Substitutions in a nanobody against a transglycosylase SLT domain-containing protein

The target is a transglycosylase SLT domain-containing protein, with this sequence: MITWKAFILALIMQESGGNDRAIGDNGASHGPLQIQEACLIDANQWRKANGLSQFKFPDDCYDRNKSEAILIAYLHRYATEERLGRVPTIEDYARIWNGGPNGYKKQATVKYWSKLEKRLRVK

The starting nanobody, numbered sequentially along its chain: QVQLVESGGGLVQAGGSLRLSCAASGFEDDPGAMYWYRQAPGKEREWVAAIYSYSGTTEYADSVKGRFTISRDNAKNTVYLQMNSLKPEDTAVYYCYVLDFGPYWGQGTQVTVSA

In silico complex, binder last:
């Protein structure tokens, strides 16, 4: 059984190795979840539509707690039954995080999910 | 079957307090985040407060900061909204909402704050 806490920790380990100050992809990706500006803009759109505060790129991306909120807002926008035509799974969440709104059907995200799934099975 | 059931609403005078509860059932594990929203007559539903499962972090709409407190009892899978210093503009139906393969909404509980 995969918990939300385990899922987030696995994502953090896969994206940054647990380094909250990580910068990757030639400076485009920031923090424990390796958030890019376009991702934060999308998350902020959902947050604005729901009356939630706006996060600032890149400084807020280094905060683990704010990174969780950014991830959740992003999933609200894109990992929906309406978009997928079925109830999303944890695999869909991971692949959308990695590959964007259509990541759940991109071949490029299959390996990302396979690696994450192995992390989720480790004791 | 996931279900969210709100309770604790009622009629209260301005300056008073109420504690709302949202009992969640049918989840296989903890949900990722739990939220309170409210909807006043003739207005769109608006977010009030959030609590996140990984961090335990809370967030509040500006209009309720310092007056409302969201909390969670993981053993009971229940979220609370402690509402203090209530104002007539807090009058609304309050809804519990969860992201975890959702959306899942509760039925709502009416809060009425009289002058």
């Amino acid at each position: 059984m995969i918990t939300w806490k385990a899922f987030i920790l696995a994502l953090i380990m896969q994206e940054s190795g647990g380094n909250d100050r990580a910068i990757g992809d030639n400076g485009a990706s920031h923090g424990p979840l390796q958030i890019q500006e376009a991702c934060l803009i999308d998350a902020n759109q959902w947050r604005k539509a729901n009356g939630l505060s706006q996060f600032k790129f890149p400084d807020d991306c280094y905060d683990r707690n704010k990174s969780e909120a950014i991830l959740i807002a992003y999933l609200h926008r894109y990992a929906t039954e309406e978009r997928l035509g079925r109830v999303p799974t944890i695999e869909d969440y991971a692949r959308i995080w990695n590959g964007g709104p259509n990541g759940y059907k991109k071949q490029a995200t299959v390996k990302y999910w396979s690696k994450l799934e192995k992390r989720l099975r480790v004791k | 079957q996931v279900q969210l059931v709100e309770s604790g609403g009622g009629l209260v005078q301005a300056g008073g307090s109420l504690r709302l509860s949202c009992a969640a059932s049918g989840f296989e594990d903890d949900p990722g985040a739990m939220y309170w929203y409210r909807q006043a007559p003739g207005k769109e539903r608006e977010w009030v407060a959030a609590i996140y499962s990984y961090s335990g972090t809370t967030e509040y709409a500006d209009s309720v900061k310092g007056r409302f407190t969201i909390s969670r009892d993981n053993a009971k899978n229940t979220v609370y909204l402690q509402m203090n210093s209530l104002k007539p503009e807090d009058t609304a139906v309050y809804y519990c909402y969860v992201l975890d393969f959702g959306p899942y909404w509760g039925q709502g509980t009416q809060v009425t704050v009289s002058a």

All structures and effects below are computed predictions, with no lab measurement behind them.

In the first round, it seems that leucine in place of the binder's Gly32 (CDR1), with arginine in place of Ser53 (CDR2), is very unfavorable to predicted binding. Both original residues only graze target Trp4 and Glu68. The variant has no reliable pose, so crowding is just a guess, and the parent sequence stays.

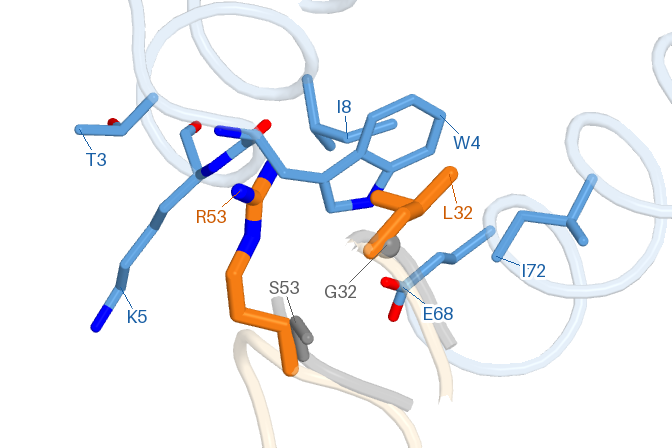
Leucine at 32 and arginine at 53, overlaid on the parent's pose near target Trp4 and Glu68, with old side chains gray, new ones orange and the target blue. The close-ups each come from a single predicted structure, whose polar contacts are dashed; the discussion ignores those that don't recur across predictions.

If the binder takes histidine in place of Tyr54 (CDR2) and arginine in place of Tyr97 (CDR3), it is predicted to bind far worse. Tyr54 lies against target Lys5, Ile8 and Leu9 and hydrogen-bonds to Arg64 and Glu68, while Tyr97 hydrogen-bonds to target His76. No dependable pose emerges, and either substitution could be responsible.

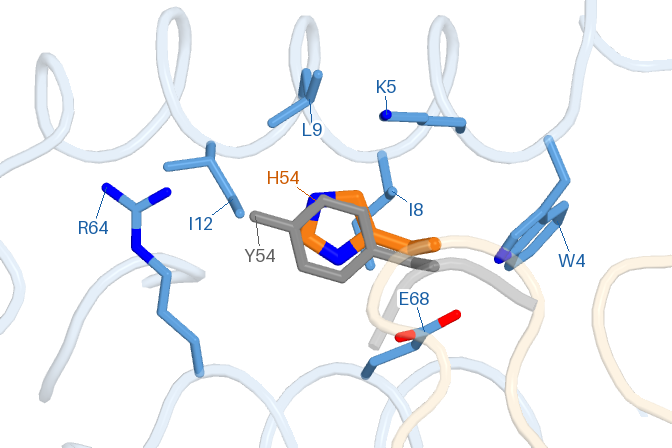
Histidine at 54 among target Lys5, Ile8, Leu9, Arg64 and Glu68.

Arginine in place of the binder's Tyr54, on its own, sharply weakens predicted binding. The complex cannot be placed with confidence. A flexible cation is probably a poor replacement for a ring set between the target's aliphatic residues and its positive Lys5 and Arg64.

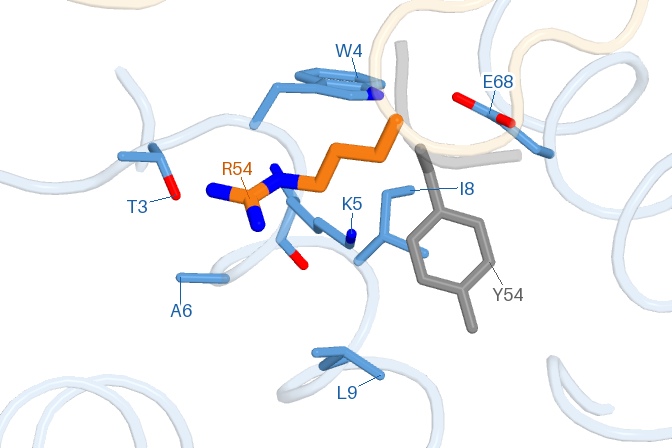
Arginine at 54, overlaid on the parent's pose near target Lys5, Ile8 and Leu9.

With tryptophan in place of Tyr54, the target is expected to be engaged far worse than by the parent sequence. Again the pose is uncertain. Aromatic character alone appears insufficient, since the indole is bulkier and lacks tyrosine's hydroxyl.

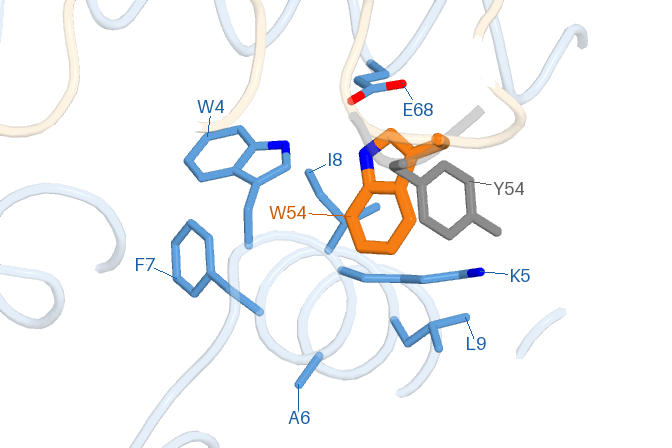
Tryptophan at 54, overlaid on the parent's pose near target Lys5, Ile8 and Leu9.

The predicted interaction suffers badly with aspartate in place of the binder's Gly32. There is no trustworthy pose to inspect, but a carboxylate here would plausibly be squeezed against target Trp4 and repelled by Glu68.

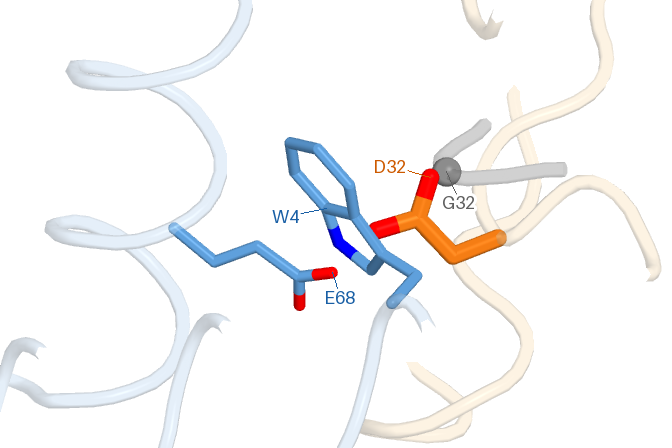
Aspartate at 32, overlaid on the parent's pose beside target Trp4 and Glu68.

Here aspartate in place of Ser55 (CDR2) greatly lowers predicted binding. The serine touches target Asn65 and hydrogen-bonds to Glu68. The variant's pose is unresolved, though exchanging a hydroxyl donor for a negative charge beside a glutamate is a likely cause. The starting design is still the parent sequence.

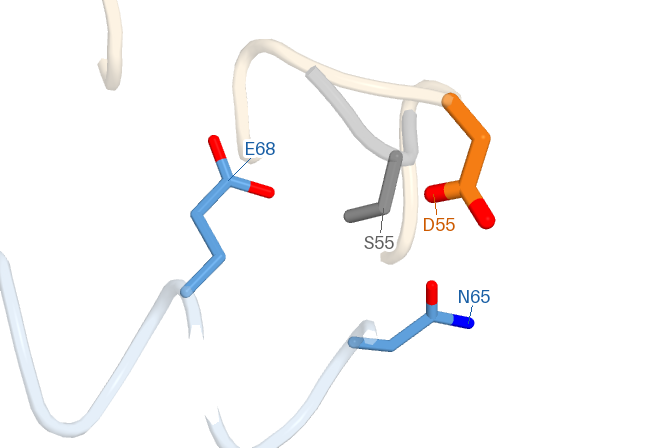
Aspartate at 55, overlaid on the parent's pose beside target Asn65 and Glu68.

It seems that alanine in place of the binder's Gly32 is favorable to predicted binding. Where glycine hardly reaches the target, the methyl group rests on Trp4 and Ile72, although binder Tyr54 stops packing against target Arg64. The gap apparently suits something small and nonpolar. Ala32 joins the parent sequence.

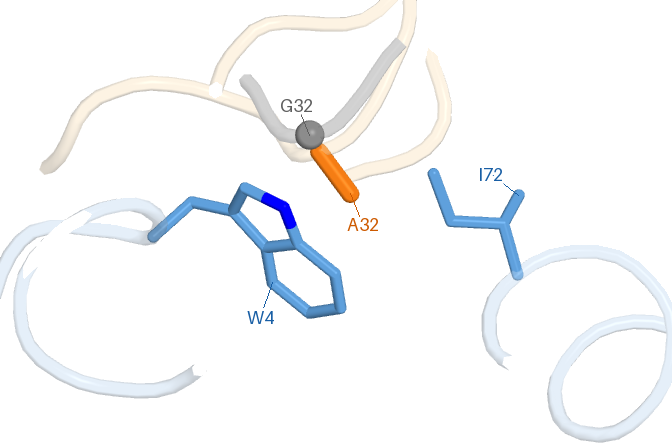
Alanine at 32 with target Trp4 and Ile72.

If threonine goes in place of Tyr54, the binder is expected to bind far worse. Threonine hydrogen-bonds to target Glu68 but gives up Lys5, Ile8, Leu9 and Arg64, and neighbouring binder Ser55 loses its bonds to Glu68. Tyrosine thus seems both to fill the site and to position the loop, so it is retained.

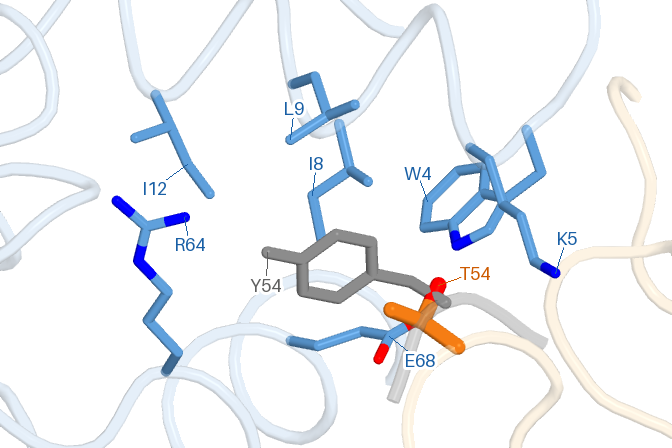
Threonine at 54 with target Ile8, Leu9, Arg64 and Glu68.

Threonine in place of Glu28 and serine in place of Asp29, both in CDR1, strengthen predicted binding. The acids lie by target Met1, and their replacements only brush the target's N-terminus. Elsewhere, binder Leu99 gains contact with target Leu75. These contacts do little to explain the gain, and neither substitution can be credited alone. Both are carried forward.

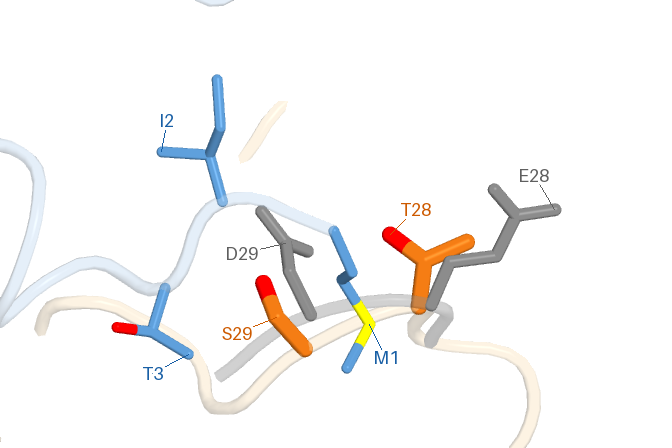
Threonine at 28 and serine at 29 near target Met1, Ile2 and Thr3.

With phenylalanine in place of Leu99 (CDR3), the target is predicted to be engaged better than by the parent sequence. Leucine meets target Leu75 and His76, and the ring extends this to Ile72 and Tyr93, probably covering the largely nonpolar patch more fully. Binder Ala32 loses target Ile72, while Tyr54 reaches Ile12 and the backbone of binder Ser53 bonds to Glu68. Phe99 enters the parent sequence.

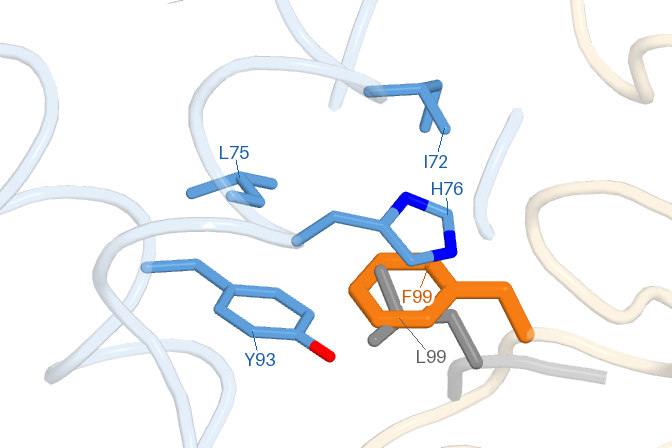
Phenylalanine at 99 with target Ile72, Leu75, His76 and Tyr93.

The modelled interaction suffers heavily with tryptophan in place of Glu59 (CDR2) and threonine in place of Phe99. The salt bridge to target Arg47 is traded for packing on Phe55, threonine keeps only His76, and binder Tyr97 lets go of that histidine. The losses cannot be apportioned, and the pair is dropped.

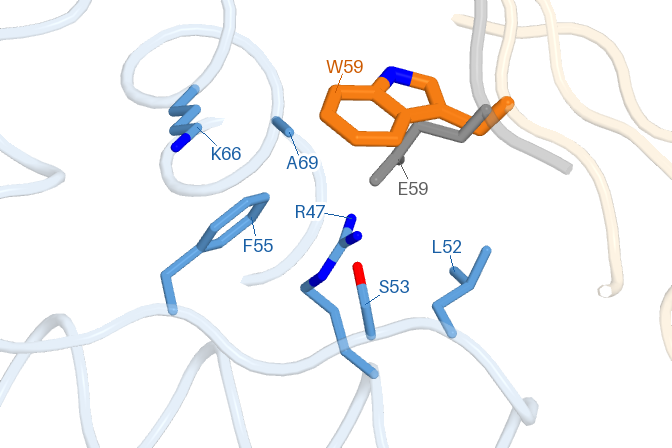
Tryptophan at 59 near target Arg47 and Phe55.

Here leucine in place of Thr57 (CDR2), with lysine in place of Phe99, keeps predicted binding about steady. Leucine touches target Asn65 without threonine's hydrogen bond, and lysine contacts only His76. Binder Tyr97 loses its bond to His76, but new bonds from binder Tyr35 to His76 and from Asp100 to target Tyr93 may compensate. A ring at 99 is apparently not indispensable. The parent sequence is unchanged.

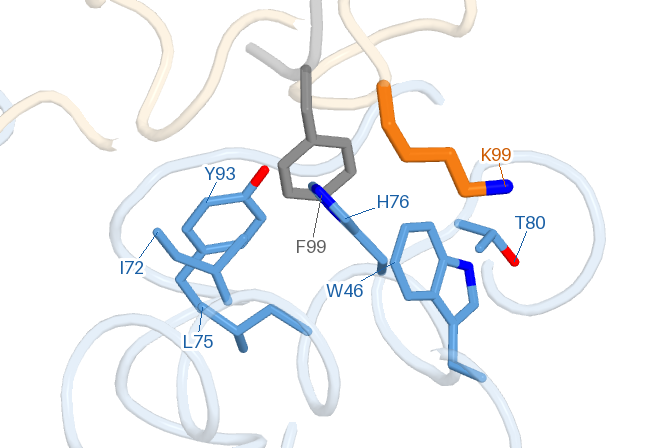
Lysine at 99 near target Ile72, Leu75, His76 and Tyr93.

It seems that lysine in place of the binder's Tyr54, with isoleucine in place of Phe99, is highly unfavorable to predicted binding. Both rings leave nonpolar target surfaces, and no credible pose remains. Earlier results make position 54 the likelier cause, though this round does not isolate it.

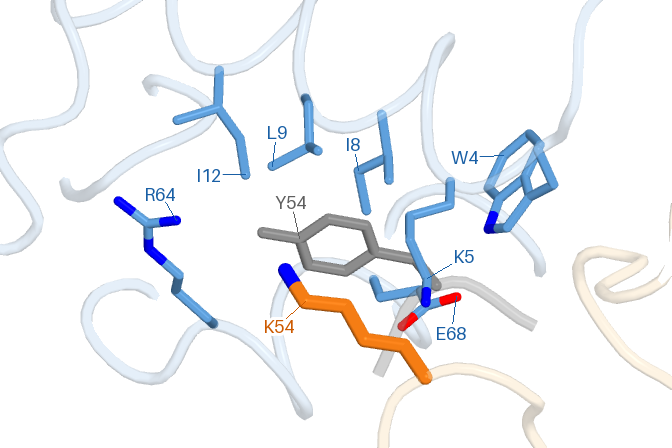
Lysine at 54 among target Lys5, Ile8, Leu9, Ile12 and Arg64.

If CDR1 takes isoleucine in place of Asp30 and glutamate in place of Ala32, predicted binding is far worse. Asp30 hydrogen-bonds to the backbone of target Trp4 and Lys5, as an acid can at the start of a helix, whereas isoleucine merely skims Trp4. Glutamate stays on Trp4 and bonds to target Tyr93. The lost backbone bonds, the larger charged residue at 32, or both may be responsible, and neither substitution is kept.

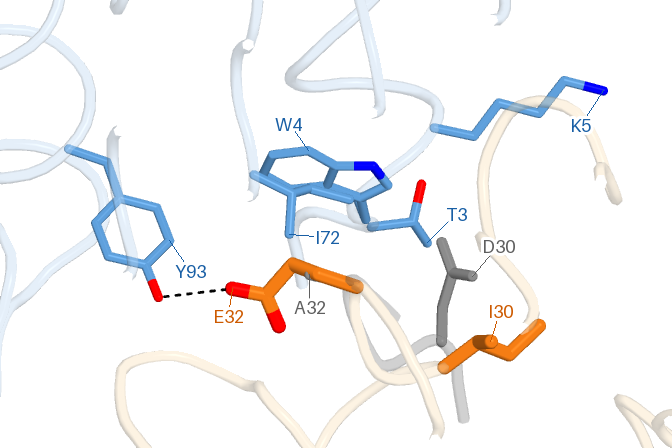
Isoleucine at 30 and glutamate at 32 near target Trp4, Lys5 and Tyr93.

Tyrosine in place of the binder's Phe99 leaves predicted binding essentially as is. The ring still covers target Ile72, Leu75 and His76, exchanging contact with Tyr93 for a hydrogen bond to the Leu75 backbone. The trade appears even, and Phe99 stays.

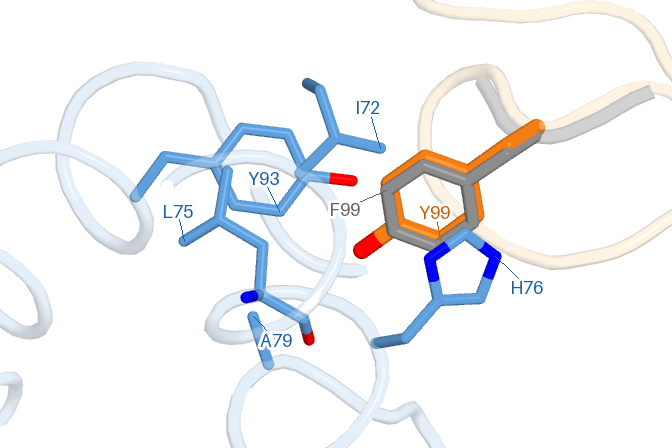
Tyrosine at 99 with target Ile72, Leu75, His76 and Tyr93.

With tyrosine in place of Phe101 (CDR3), the target is expected to be engaged about as well as by the parent sequence. Either residue rests on target Thr89, Ile90 and Tyr93 and bonds to Tyr93 through its backbone. The added hydroxyl finds no partner, so the shared ring probably does the work. Phe101 remains.

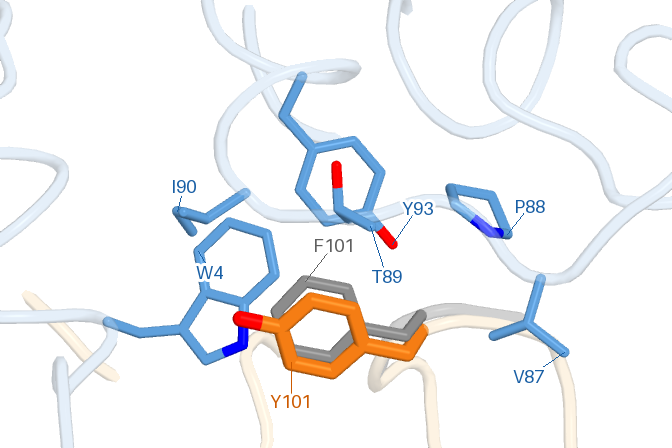
Tyrosine at 101 with target Thr89, Ile90 and Tyr93.

The predicted interaction suffers greatly with arginine in place of Tyr35 (CDR1). Tyrosine spans target Trp46 and His76, but arginine keeps only Trp46, and binder Tyr54 slips off target Lys5 and Ile12. A neutral ring seems to seat the binder better between these aromatic residues, and Tyr35 is kept.

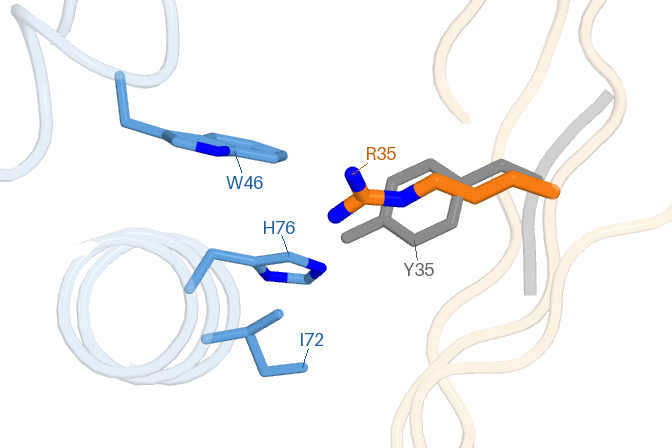
Arginine at 35 near target Trp46 and His76.

Here serine in place of the binder's Thr57 keeps predicted binding roughly level. Serine still touches target Asn65 but loses the hydrogen bond, as leucine does, which suggests that this bond matters little. Thr57 stays.

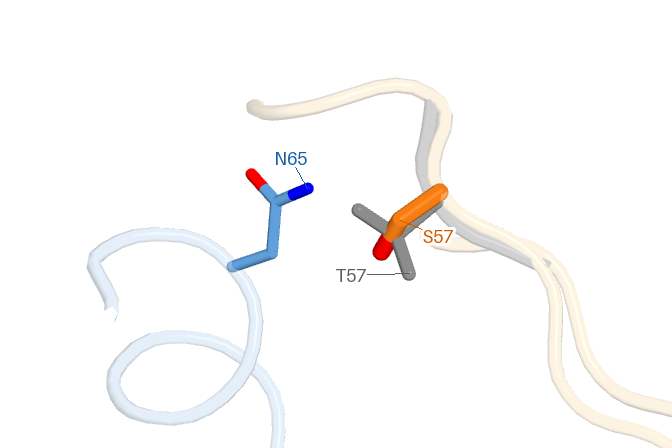
Serine at 57 beside target Asn65.

The best design carries Thr28, Ser29, Ala32 and Phe99. It has a confidently modelled interface and is predicted to bind far better than the starting nanobody.

Its sequence is: QVQLVESGGGLVQAGGSLRLSCAASGFTSDPAAMYWYRQAPGKEREWVAAIYSYSGTTEYADSVKGRFTISRDNAKNTVYLQMNSLKPEDTAVYYCYVFDFGPYWGQGTQVTVSA

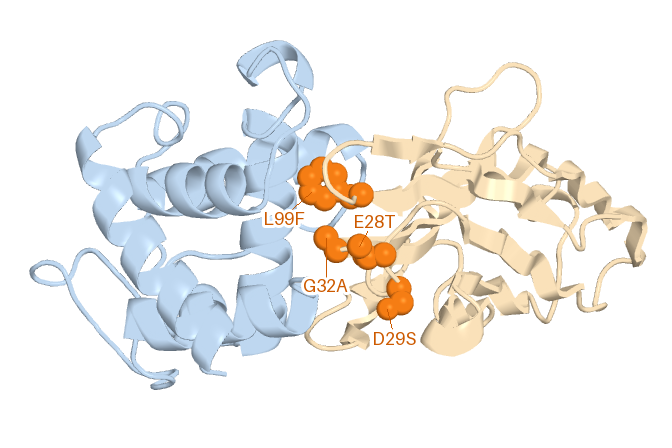
The final complex, with the target pale blue, the binder pale orange and side chains that differ from the start as orange spheres.

Against this target, the predictions favor tyrosine at binder position 54, lying on target Lys5, Ile8, Leu9 and Ile12 and bonding to Arg64 and Glu68. They also favor serine at 55 beside target Glu68, tyrosine at 35 across Trp46 and His76, and a small nonpolar alanine at 32 against Trp4. Phenylalanine and tyrosine serve about equally at 99, over target Ile72, Leu75 and His76, and at 101, over Thr89, Ile90 and Tyr93. Small neutral residues at 28 and 29 help as a pair, and position 57 is tolerant. Asp30 on the target's helix backbone, Glu59 paired with target Arg47 and Tyr97 on His76 look worth keeping, though each is changed only alongside another substitution.

The predictions disfavor every tested replacement of Tyr54, an acid at 32 or 55 near target Glu68, arginine at 35 and, less certainly, added bulk at 32 and 53.